# Mutating a nanobody against 7,8-dihydroneopterin aldolase

The target, 7,8-dihydroneopterin aldolase from Gammaproteobacteria: MTDRIIIRDLRVRAIVGVNRWEKAAPQVVGVDLEIGADVAKAAEADEIAATVDYKRVSRDIAALAESRSYELIETMAEAIASLVLGEHGAQWVRVTARKPFALRNARDVGVVIERGDLKREDE

The starting binder, a 120-residue nanobody: EVQVVESGGGLVQPGGSLRLSCAASGFTFSSSSIAMGWYRQAPGNQHERVAIIFSNGLAFYPDSVKGRFTISRDNAKNTGYLQMNSLKSEDTAVYYCAAMNRYNLRKKYWGQGTQVTVSS

Backbone model:
Amino acid sequence: MTDRIIIRDLRVRAIVGVNRWEKAAPQVVGVDLEIGADVAKAAEADEIAATVDYKRVSRDIAALAESRSYELIETMAEAIASLVLGEHGAQWVRVTARKPFALRNARDVGVVIERGDLKREDE
Amino acid sequence: EVQVVESGGGLVQPGGSLRLSCAASGFTFSSSSIAMGWYRQAPGNQHERVAIIFSNGLAFYPDSVKGRFTISRDNAKNTGYLQMNSLKSEDTAVYYCAAMNRYNLRKKYWGQGTQVTVSS
């Protein structure tokens, strides 16, 4: 399955980093999601219950980000992936998490992870 | 070889509690790539996942059991658990433990199942 629901640049507040200044206040972390979904089956039913509820996903990610601090952006990304797979029933997810101002001359620094079933029956 | 074996099922009255165990061999639950889940199947129904726990300790439950069921694992004993409280007659089912790789959740290693019957 290659169909995906996408959420681009979801902005959440999180304390992320090992440095004293990063721990002093939340940063706005940008999150991109690609969530494996059977778009054709959802369209056939034409009901919110038949698809991934991206409003609920977004709300749950924001709550997760605010629930604790993270030393590493990787840890935050793993937690987000687990939430999407576990709470929202996704079979596959790609998570990008970016924090601004981690390097003087870069807009942001981040991680991309993929988790779940990558539809690899023919691999 | 990879195996999981369930135990702890039985007959219990409504409102009671049971603790199911899932002993693993051929792999370790401490591996960062391993997730563990509990599933149940009543006659005539499809499998329903009632809990999943990931290597980072995060656990998730459907609304039907949330607040009543708790999944956990003991890495030292290489054993997963499902604590089931406030049991209802609709919880009657065969319960299966499944281990899976978080990079390929489609490939599951199932146990043989353990019967849970909630009846007065």
């Amino acid at each position: 399955m290659t169909d995906r629901i996408i959420i681009r640049d979801l902005r959440v507040r999180a304390i992320v980093g090992v440095n004293r200044w990063e721990k002093a206040a939340p940063q706005v972390v940008g999150v991109d999601l690609e969530i494996g979904a059977d778009v054709a089956k959802a369209a056939e039913a034409d009901e919110i219950a038949a698809t991934v509820d991206y409003k609920r996903v977004s709300r749950d990610i924001a709550a997760l980000a605010e629930s604790r601090s993270y030393e590493l952006i990787e840890t935050m990304a793993e937690a987000i992936a687990s939430l999407v797979l576990g709470e929202h029933g996704a079979q596959w997810v790609r998570v990008t998490a970016r924090k601004p101002f981690a390097l003087r001359n870069a807009r942001d620094v981040g991680v991309v992870i993929e988790r779940g079933d990558l539809k690899r029956e023919d691999e | 070889e990879v195996q999981v074996v369930e135990s702890g099922g039985g007959l219990v009255q409504p409102g009671g509690s049971l603790r199911l165990s899932c002993a693993a061999s051929g792999f370790t639950f401490s591996s960062s790539s391993i997730a563990m889940g509990w599933y149940r199947q009543a006659p005539g129904n499809q499998h329903e996942r009632v809990a999943i726990i990931f290597s980072n300790g995060l656990a998730f439950y459907p609304d039907s059991v949330k607040g009543r069921f708790t999944i956990s694992r003991d890495n030292a004993k290489n054993t997963g658990y499902l604590q089931m409280n406030s049991l209802k007659s609709e919880d009657t089912a065969v319960y299966y433990c499944a281990a899976m790789n978080r990079y390929n959740l489609r490939k599951k290693y199932w146990g043989q199942g353990t019967q849970v019957t909630v009846s007065s």

The site comprises a helical stretch of the target from Glu78 to Glu87, a strand ending at Arg115, and the loop that follows. The nanobody meets the helix mainly through CDR2 and nearby framework residues, and the strand and loop through CDR3. Numbering runs sequentially along each chain rather than by an antibody scheme.

All structures and binding effects here are computed, not measured. Each variant is made from the current lead, initially the starting design.

## 1. I52S

Ile52 in the binder's CDR2 only grazes target Gly86. With serine there, the variant is predicted to bind more weakly than the current lead. It has no reliable modelled placement, and so slight a contact hardly explains the loss. Isoleucine may help support the neighbouring binder residues.

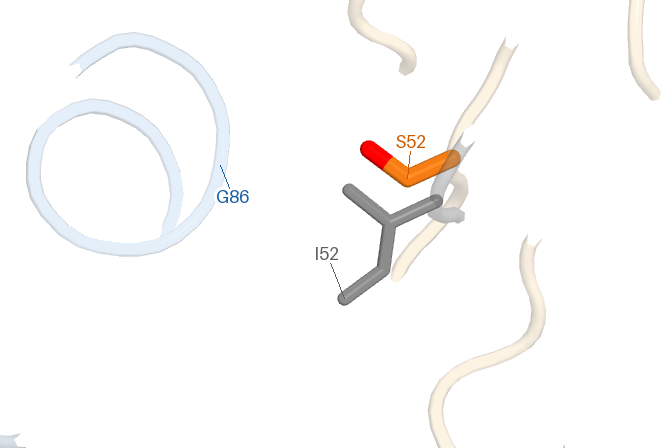
I52S near target Gly86, with the old side chain gray, the new one orange and the target's residues blue. In every panel, a dashed line is a polar contact in that particular model; a bond that most other predictions lack is treated as absent in the text.

## 2. N56S and Y103W

In CDR2, Asn56 hydrogen-bonds to target Ser82, while Tyr103 in CDR3 rests against target Arg115. One would expect this variant to bind far more weakly than the current lead. Its contacts are uncertain. Serine may be too short for the hydrogen bond, or tryptophan too bulky, but the effects cannot be separated.

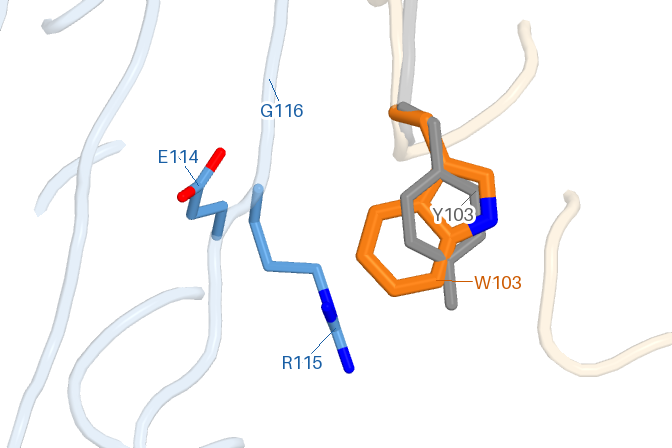
Y103W, overlaid on the earlier design's pose, beside target Glu114, Arg115 and Gly116.

## 3. F54D

Phe54 in CDR2 lies against target Ser82, Leu85 and Gly86. Following F54D, the binder is predicted to hold the target far less tightly, and no convincing complex emerges. Glycine leaves the helix backbone exposed to a flat ring, and a small, charged aspartate probably covers that surface poorly.

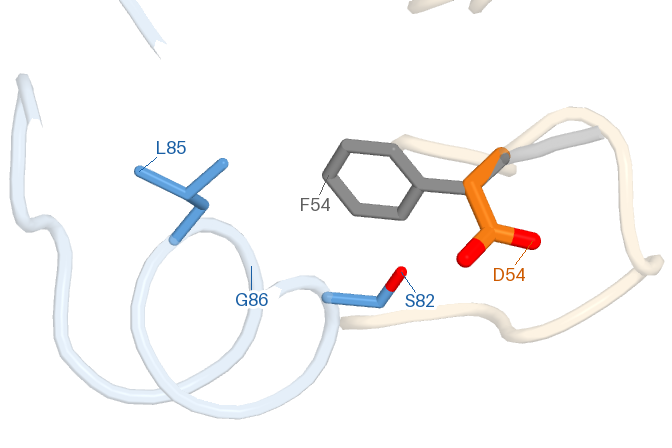
F54D, overlaid on the earlier design's pose, with target Ser82, Leu85 and Gly86.

## 4. F60Y and R106N

Phe60 in CDR2 covers target Ser82, Leu83, Gly86 and Glu87, and Arg106 in CDR3 lies against target Asp117, forming a salt bridge. In the double mutant, predicted binding is greatly diminished, with no dependable geometry. Burying tyrosine's hydroxyl could be costly, as could removing the positive charge beside Asp117.

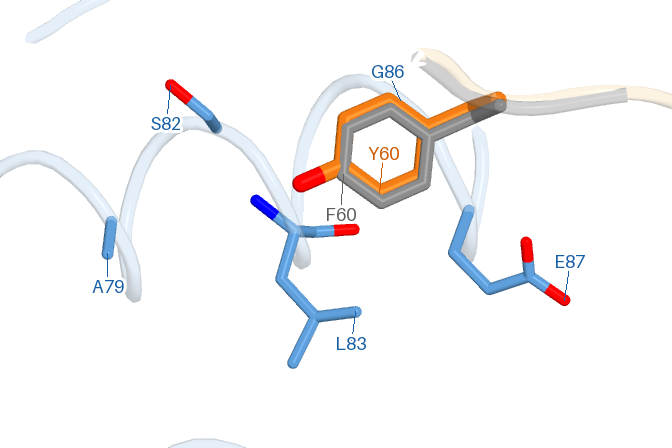
F60Y, superimposed on the earlier design's pose, among target Ala79, Ser82, Leu83, Gly86 and Glu87.

## 5. F60L

Here binder Phe60 alone changes, exchanging its ring on the target helix for a branched side chain. Think of F60L as a large downgrade to predicted binding. Leucine's contacts are unresolved, but the result suggests that hydrophobicity cannot replace the ring's breadth and flatness.

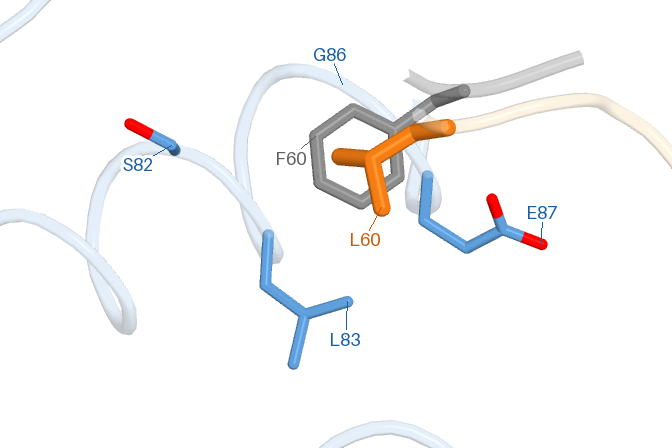
F60L with target Ser82, Leu83, Gly86 and Glu87.

## 6. F54Y and R102N

Binder Phe54 sits on the helix. Arg102 in CDR3 forms a salt bridge with target Glu78, lies against target Arg115 despite their like charges, and shares a backbone hydrogen bond with target Gly116. Against the current lead, this variant is computed to bind far more weakly. It cannot be placed with confidence, and the added hydroxyl, the removed charge or both may be responsible.

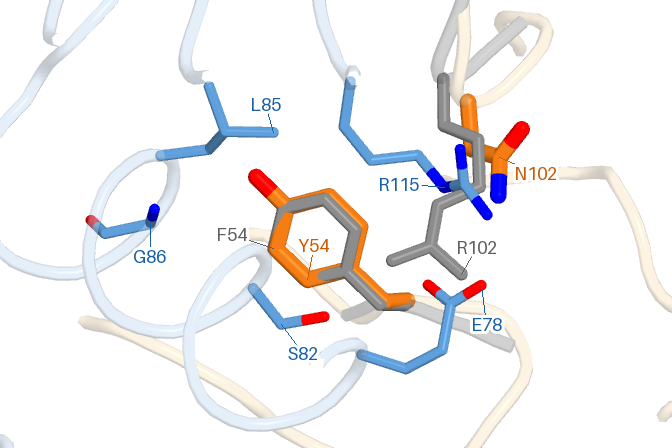
F54Y and R102N, overlaid on the earlier design's pose, with target Glu78, Ser82, Leu85, Gly86 and Arg115.

## 7. F54N and R102T

Small polar residues now replace both the binder's Phe54 ring on the helix and its Arg102, the partner of target Glu78. One would expect much weaker binding than with the current lead. No clear binding mode appears. Losses of packing and charge pairing plausibly both contribute.

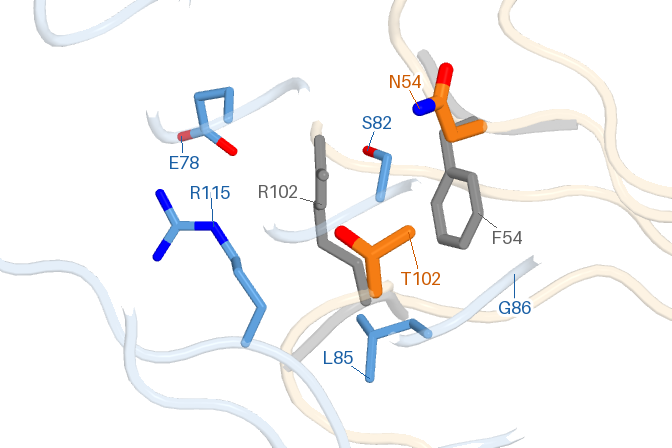
F54N and R102T, superimposed on the earlier design's pose, near target Glu78, Ser82, Leu85, Gly86 and Arg115.

## 8. F54M

Methionine replaces binder Phe54, keeping a nonpolar side chain opposite target Ser82, Leu85 and Gly86. After this mutation, the nanobody is expected to bind far less tightly, and its position is uncertain. Together with F54D, this suggests that the rigid ring matters beyond its hydrophobicity.

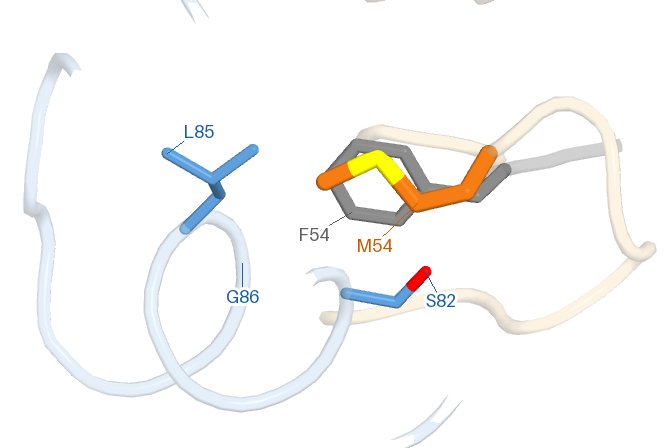
F54M beside target Ser82, Leu85 and Gly86.

## 9. R106K

Binder Arg106, salt-bridged to target Asp117, becomes lysine, which is also positive. In this mutant, predicted binding is enhanced, and it becomes the current lead. Lys106 still rests against Asp117, although the salt bridge is absent. The contacts do not explain the gain, but lysine's smaller tip may fit more easily beside the loop.

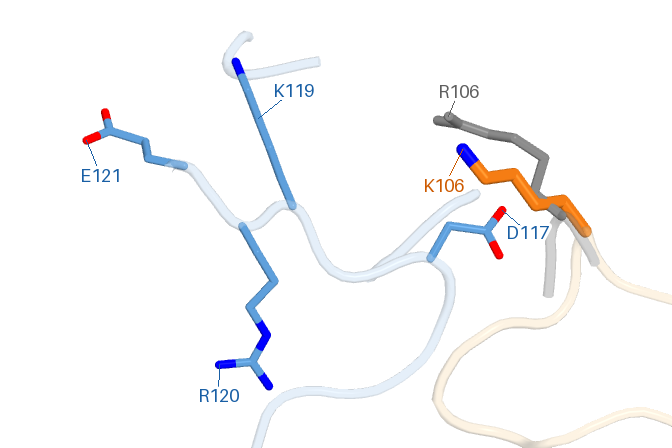
R106K with target Asp117, Lys119, Arg120 and Glu121.

## 10. R102V

With Lys106 carried forward, valine replaces binder Arg102, which touches target Glu78, Arg115 and Gly116. Consider R102V a major setback for predicted binding. No trustworthy arrangement results. Like asparagine and threonine, valine is short and uncharged, so the likely cost is the salt bridge and the packing along Arg115.

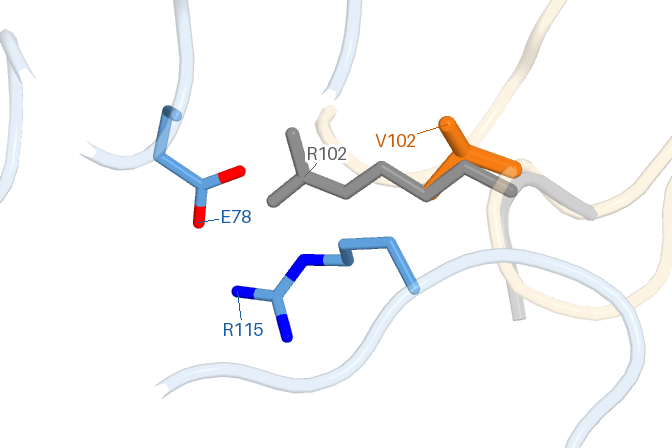
R102V, overlaid on the earlier design's pose, with target Glu78 and Arg115.

## 11. F60H

Histidine puts a different aromatic ring in place of binder Phe60, which spans target Ser82, Leu83, Gly86 and Glu87. Compared with the current lead, the variant is predicted to bind far more weakly. Its contacts cannot be assigned, but the smaller, more polar ring probably suits this patch poorly.

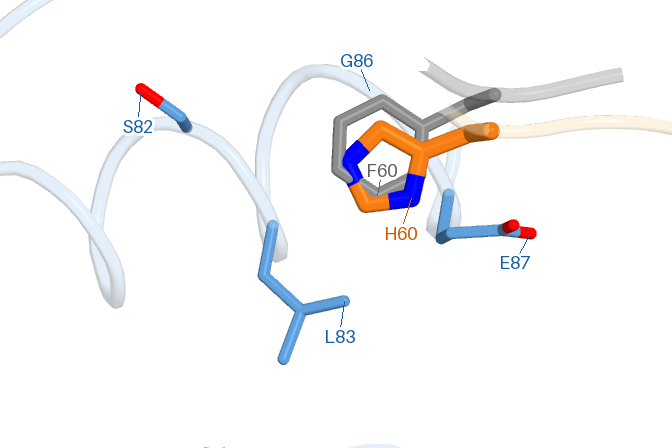
F60H among target Ser82, Leu83, Gly86 and Glu87.

## 12. F60L in the Lys106 background

Leucine again replaces binder Phe60 on the target helix, now with lysine at position 106. One would expect this variant to bind much more weakly than the current lead, and it has no well-defined placement. The apparent need for phenylalanine thus holds in both backgrounds.

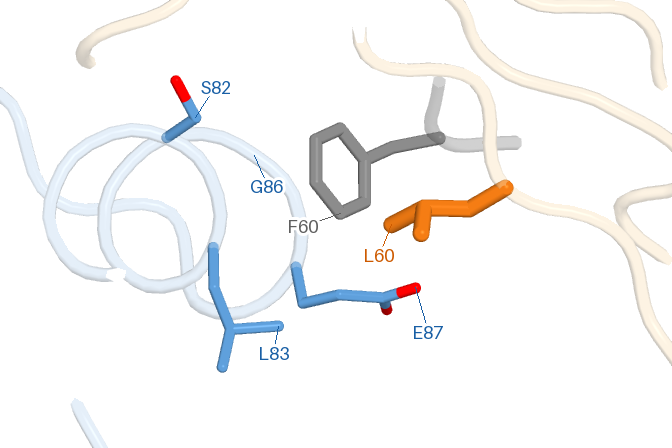
F60L beside target Ser82, Leu83, Gly86 and Glu87.

## 13. N56Q

Binder Asn56 hydrogen-bonds to target Ser82, and glutamine extends the same amide by one methylene. Following N56Q, the binder is predicted to hold the target far less tightly. The modelled complex is unreliable, but the hydrogen bond may depend on asparagine's exact reach.

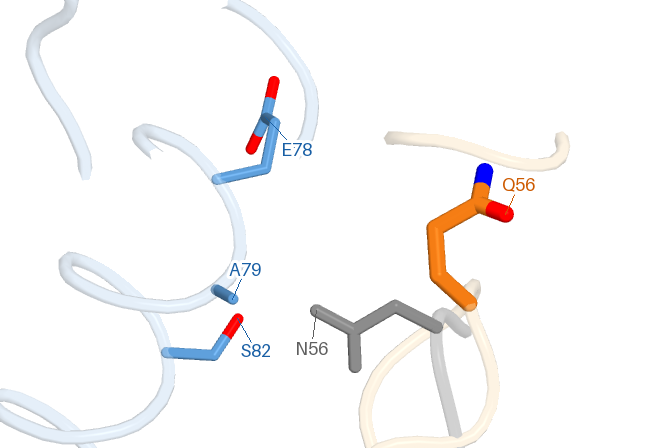
N56Q near target Glu78, Ala79 and Ser82.

## 14. L105P

Leu105 in CDR3 nestles against target Leu85 and Gly116. In the proline mutant, computed binding is sharply diminished, and the interface is left undefined. Proline shortens the side chain and constrains the backbone, which could also disturb the hydrogen bond from neighbouring binder Asn104 to target Gly116.

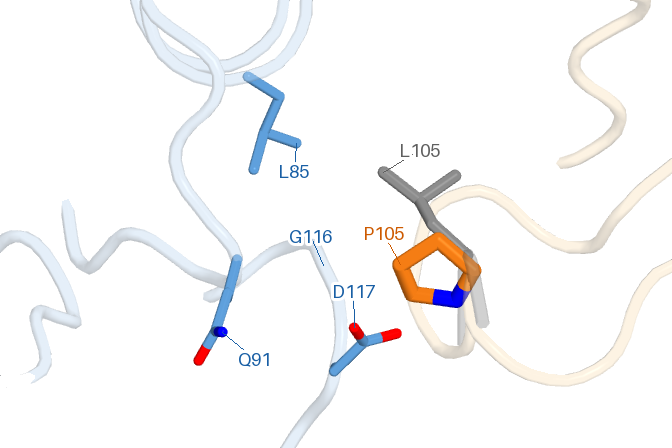
L105P, superimposed on the earlier design's pose, with target Leu85, Gln91, Gly116 and Asp117.

## 15. N56D

Aspartate keeps the shape of binder Asn56, the partner of target Ser82, but adds a negative charge. Think of N56D as a large downgrade to modelled binding. Asp56 only brushes target Arg68, Glu78, Ala79 and Ser82, while binder Arg102 gains a hydrogen bond to Ser82. The carboxylate lacks the amide's donor group and may be repelled by Glu78, so chemistry seems to matter here as well as length.

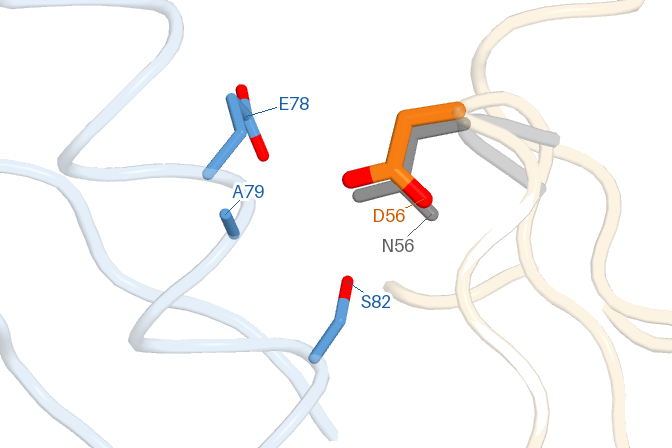
N56D with target Glu78, Ala79 and Ser82.

## 16. L58G and Y103F

Leu58 in CDR2 contacts target Ala79, and binder Tyr103 leans on target Arg115. One would expect the double mutant to bind far more weakly than the current lead. Its orientation is uncertain. Glycine removes packing and may loosen CDR2, although a cost from losing the tyrosine hydroxyl cannot be excluded.

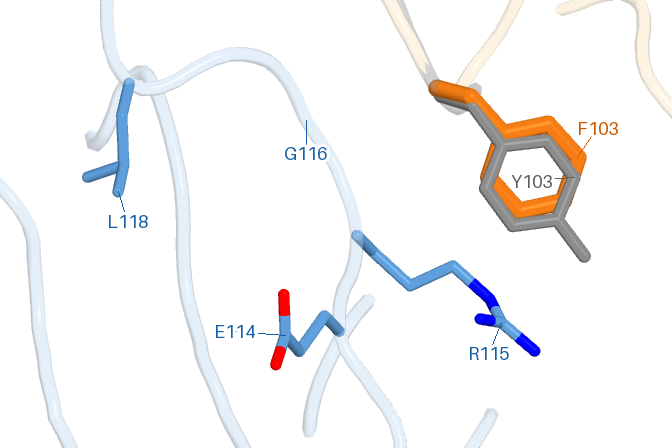
Y103F near target Glu114, Arg115, Gly116 and Leu118.

## 17. Y103N and K107R

Both mutations lie in CDR3, where Tyr103 rests on target Arg115 and Lys107 has no persistent target contact. Following these changes, the nanobody is predicted to bind more tightly, and it becomes the current lead. Asn103 now sits against target Leu118, while Arg107 also lacks a lasting partner. The new contact may help, or arginine may act indirectly, but neither mutation is tested alone.

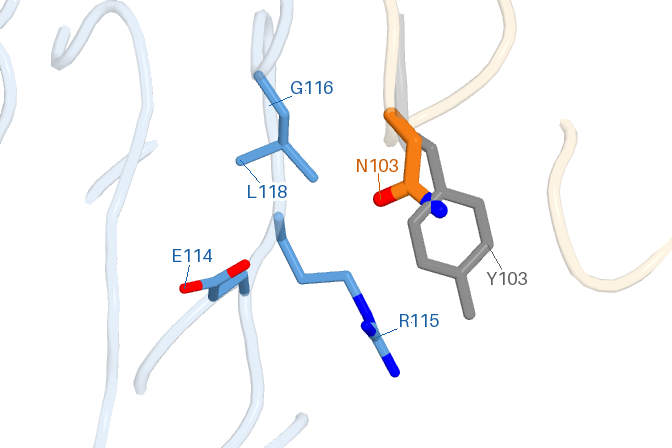
Y103N beside target Glu114, Arg115, Gly116 and Leu118.

## What the target wants from a binder

The best design carries Y103N, R106K and K107R. It is predicted to bind far better than the starting nanobody, and its interface is modelled with moderate confidence.

Its sequence: EVQVVESGGGLVQPGGSLRLSCAASGFTFSSSSIAMGWYRQAPGNQHERVAIIFSNGLAFYPDSVKGRFTISRDNAKNTGYLQMNSLKSEDTAVYYCAAMNRNNLKRKYWGQGTQVTVSS

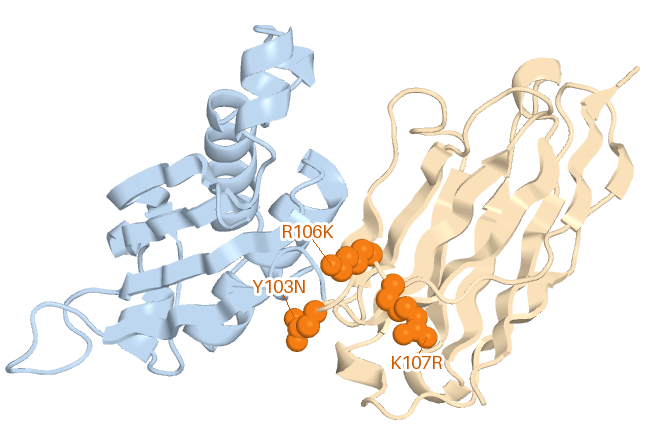
The whole final complex, with the target pale blue, the binder pale orange and the side chains from Y103N, R106K and K107R as orange spheres.

Against the target helix, the predictions favor phenylalanines at binder positions 54 and 60, covering Ser82 and Gly86, and asparagine at 56, hydrogen-bonded to Ser82. Binder Leu58 adds packing against target Ala79 and Ser82. Two untested framework residues also take part: Arg49 bonds to the backbone of target Gly86, and Lys66 pairs with target Glu87.

In CDR3, the predictions favor the long, positive Arg102 opposite target Glu78 and the nonpolar Leu105 against target Leu85. Backbone hydrogen bonds join binder residues 102 and 104 to target Gly116, and 105 and 106 to target Asp117. The room for improvement appears to lie around these anchors, with lysine at 106 and the combination of Asn103 and Arg107.

The predictions disfavor replacing either phenylalanine, lengthening or charging Asn56, shortening Arg102, and placing proline at 105 or serine at 52. Against this helix, even conservative substitutions in the binder carry a large predicted cost.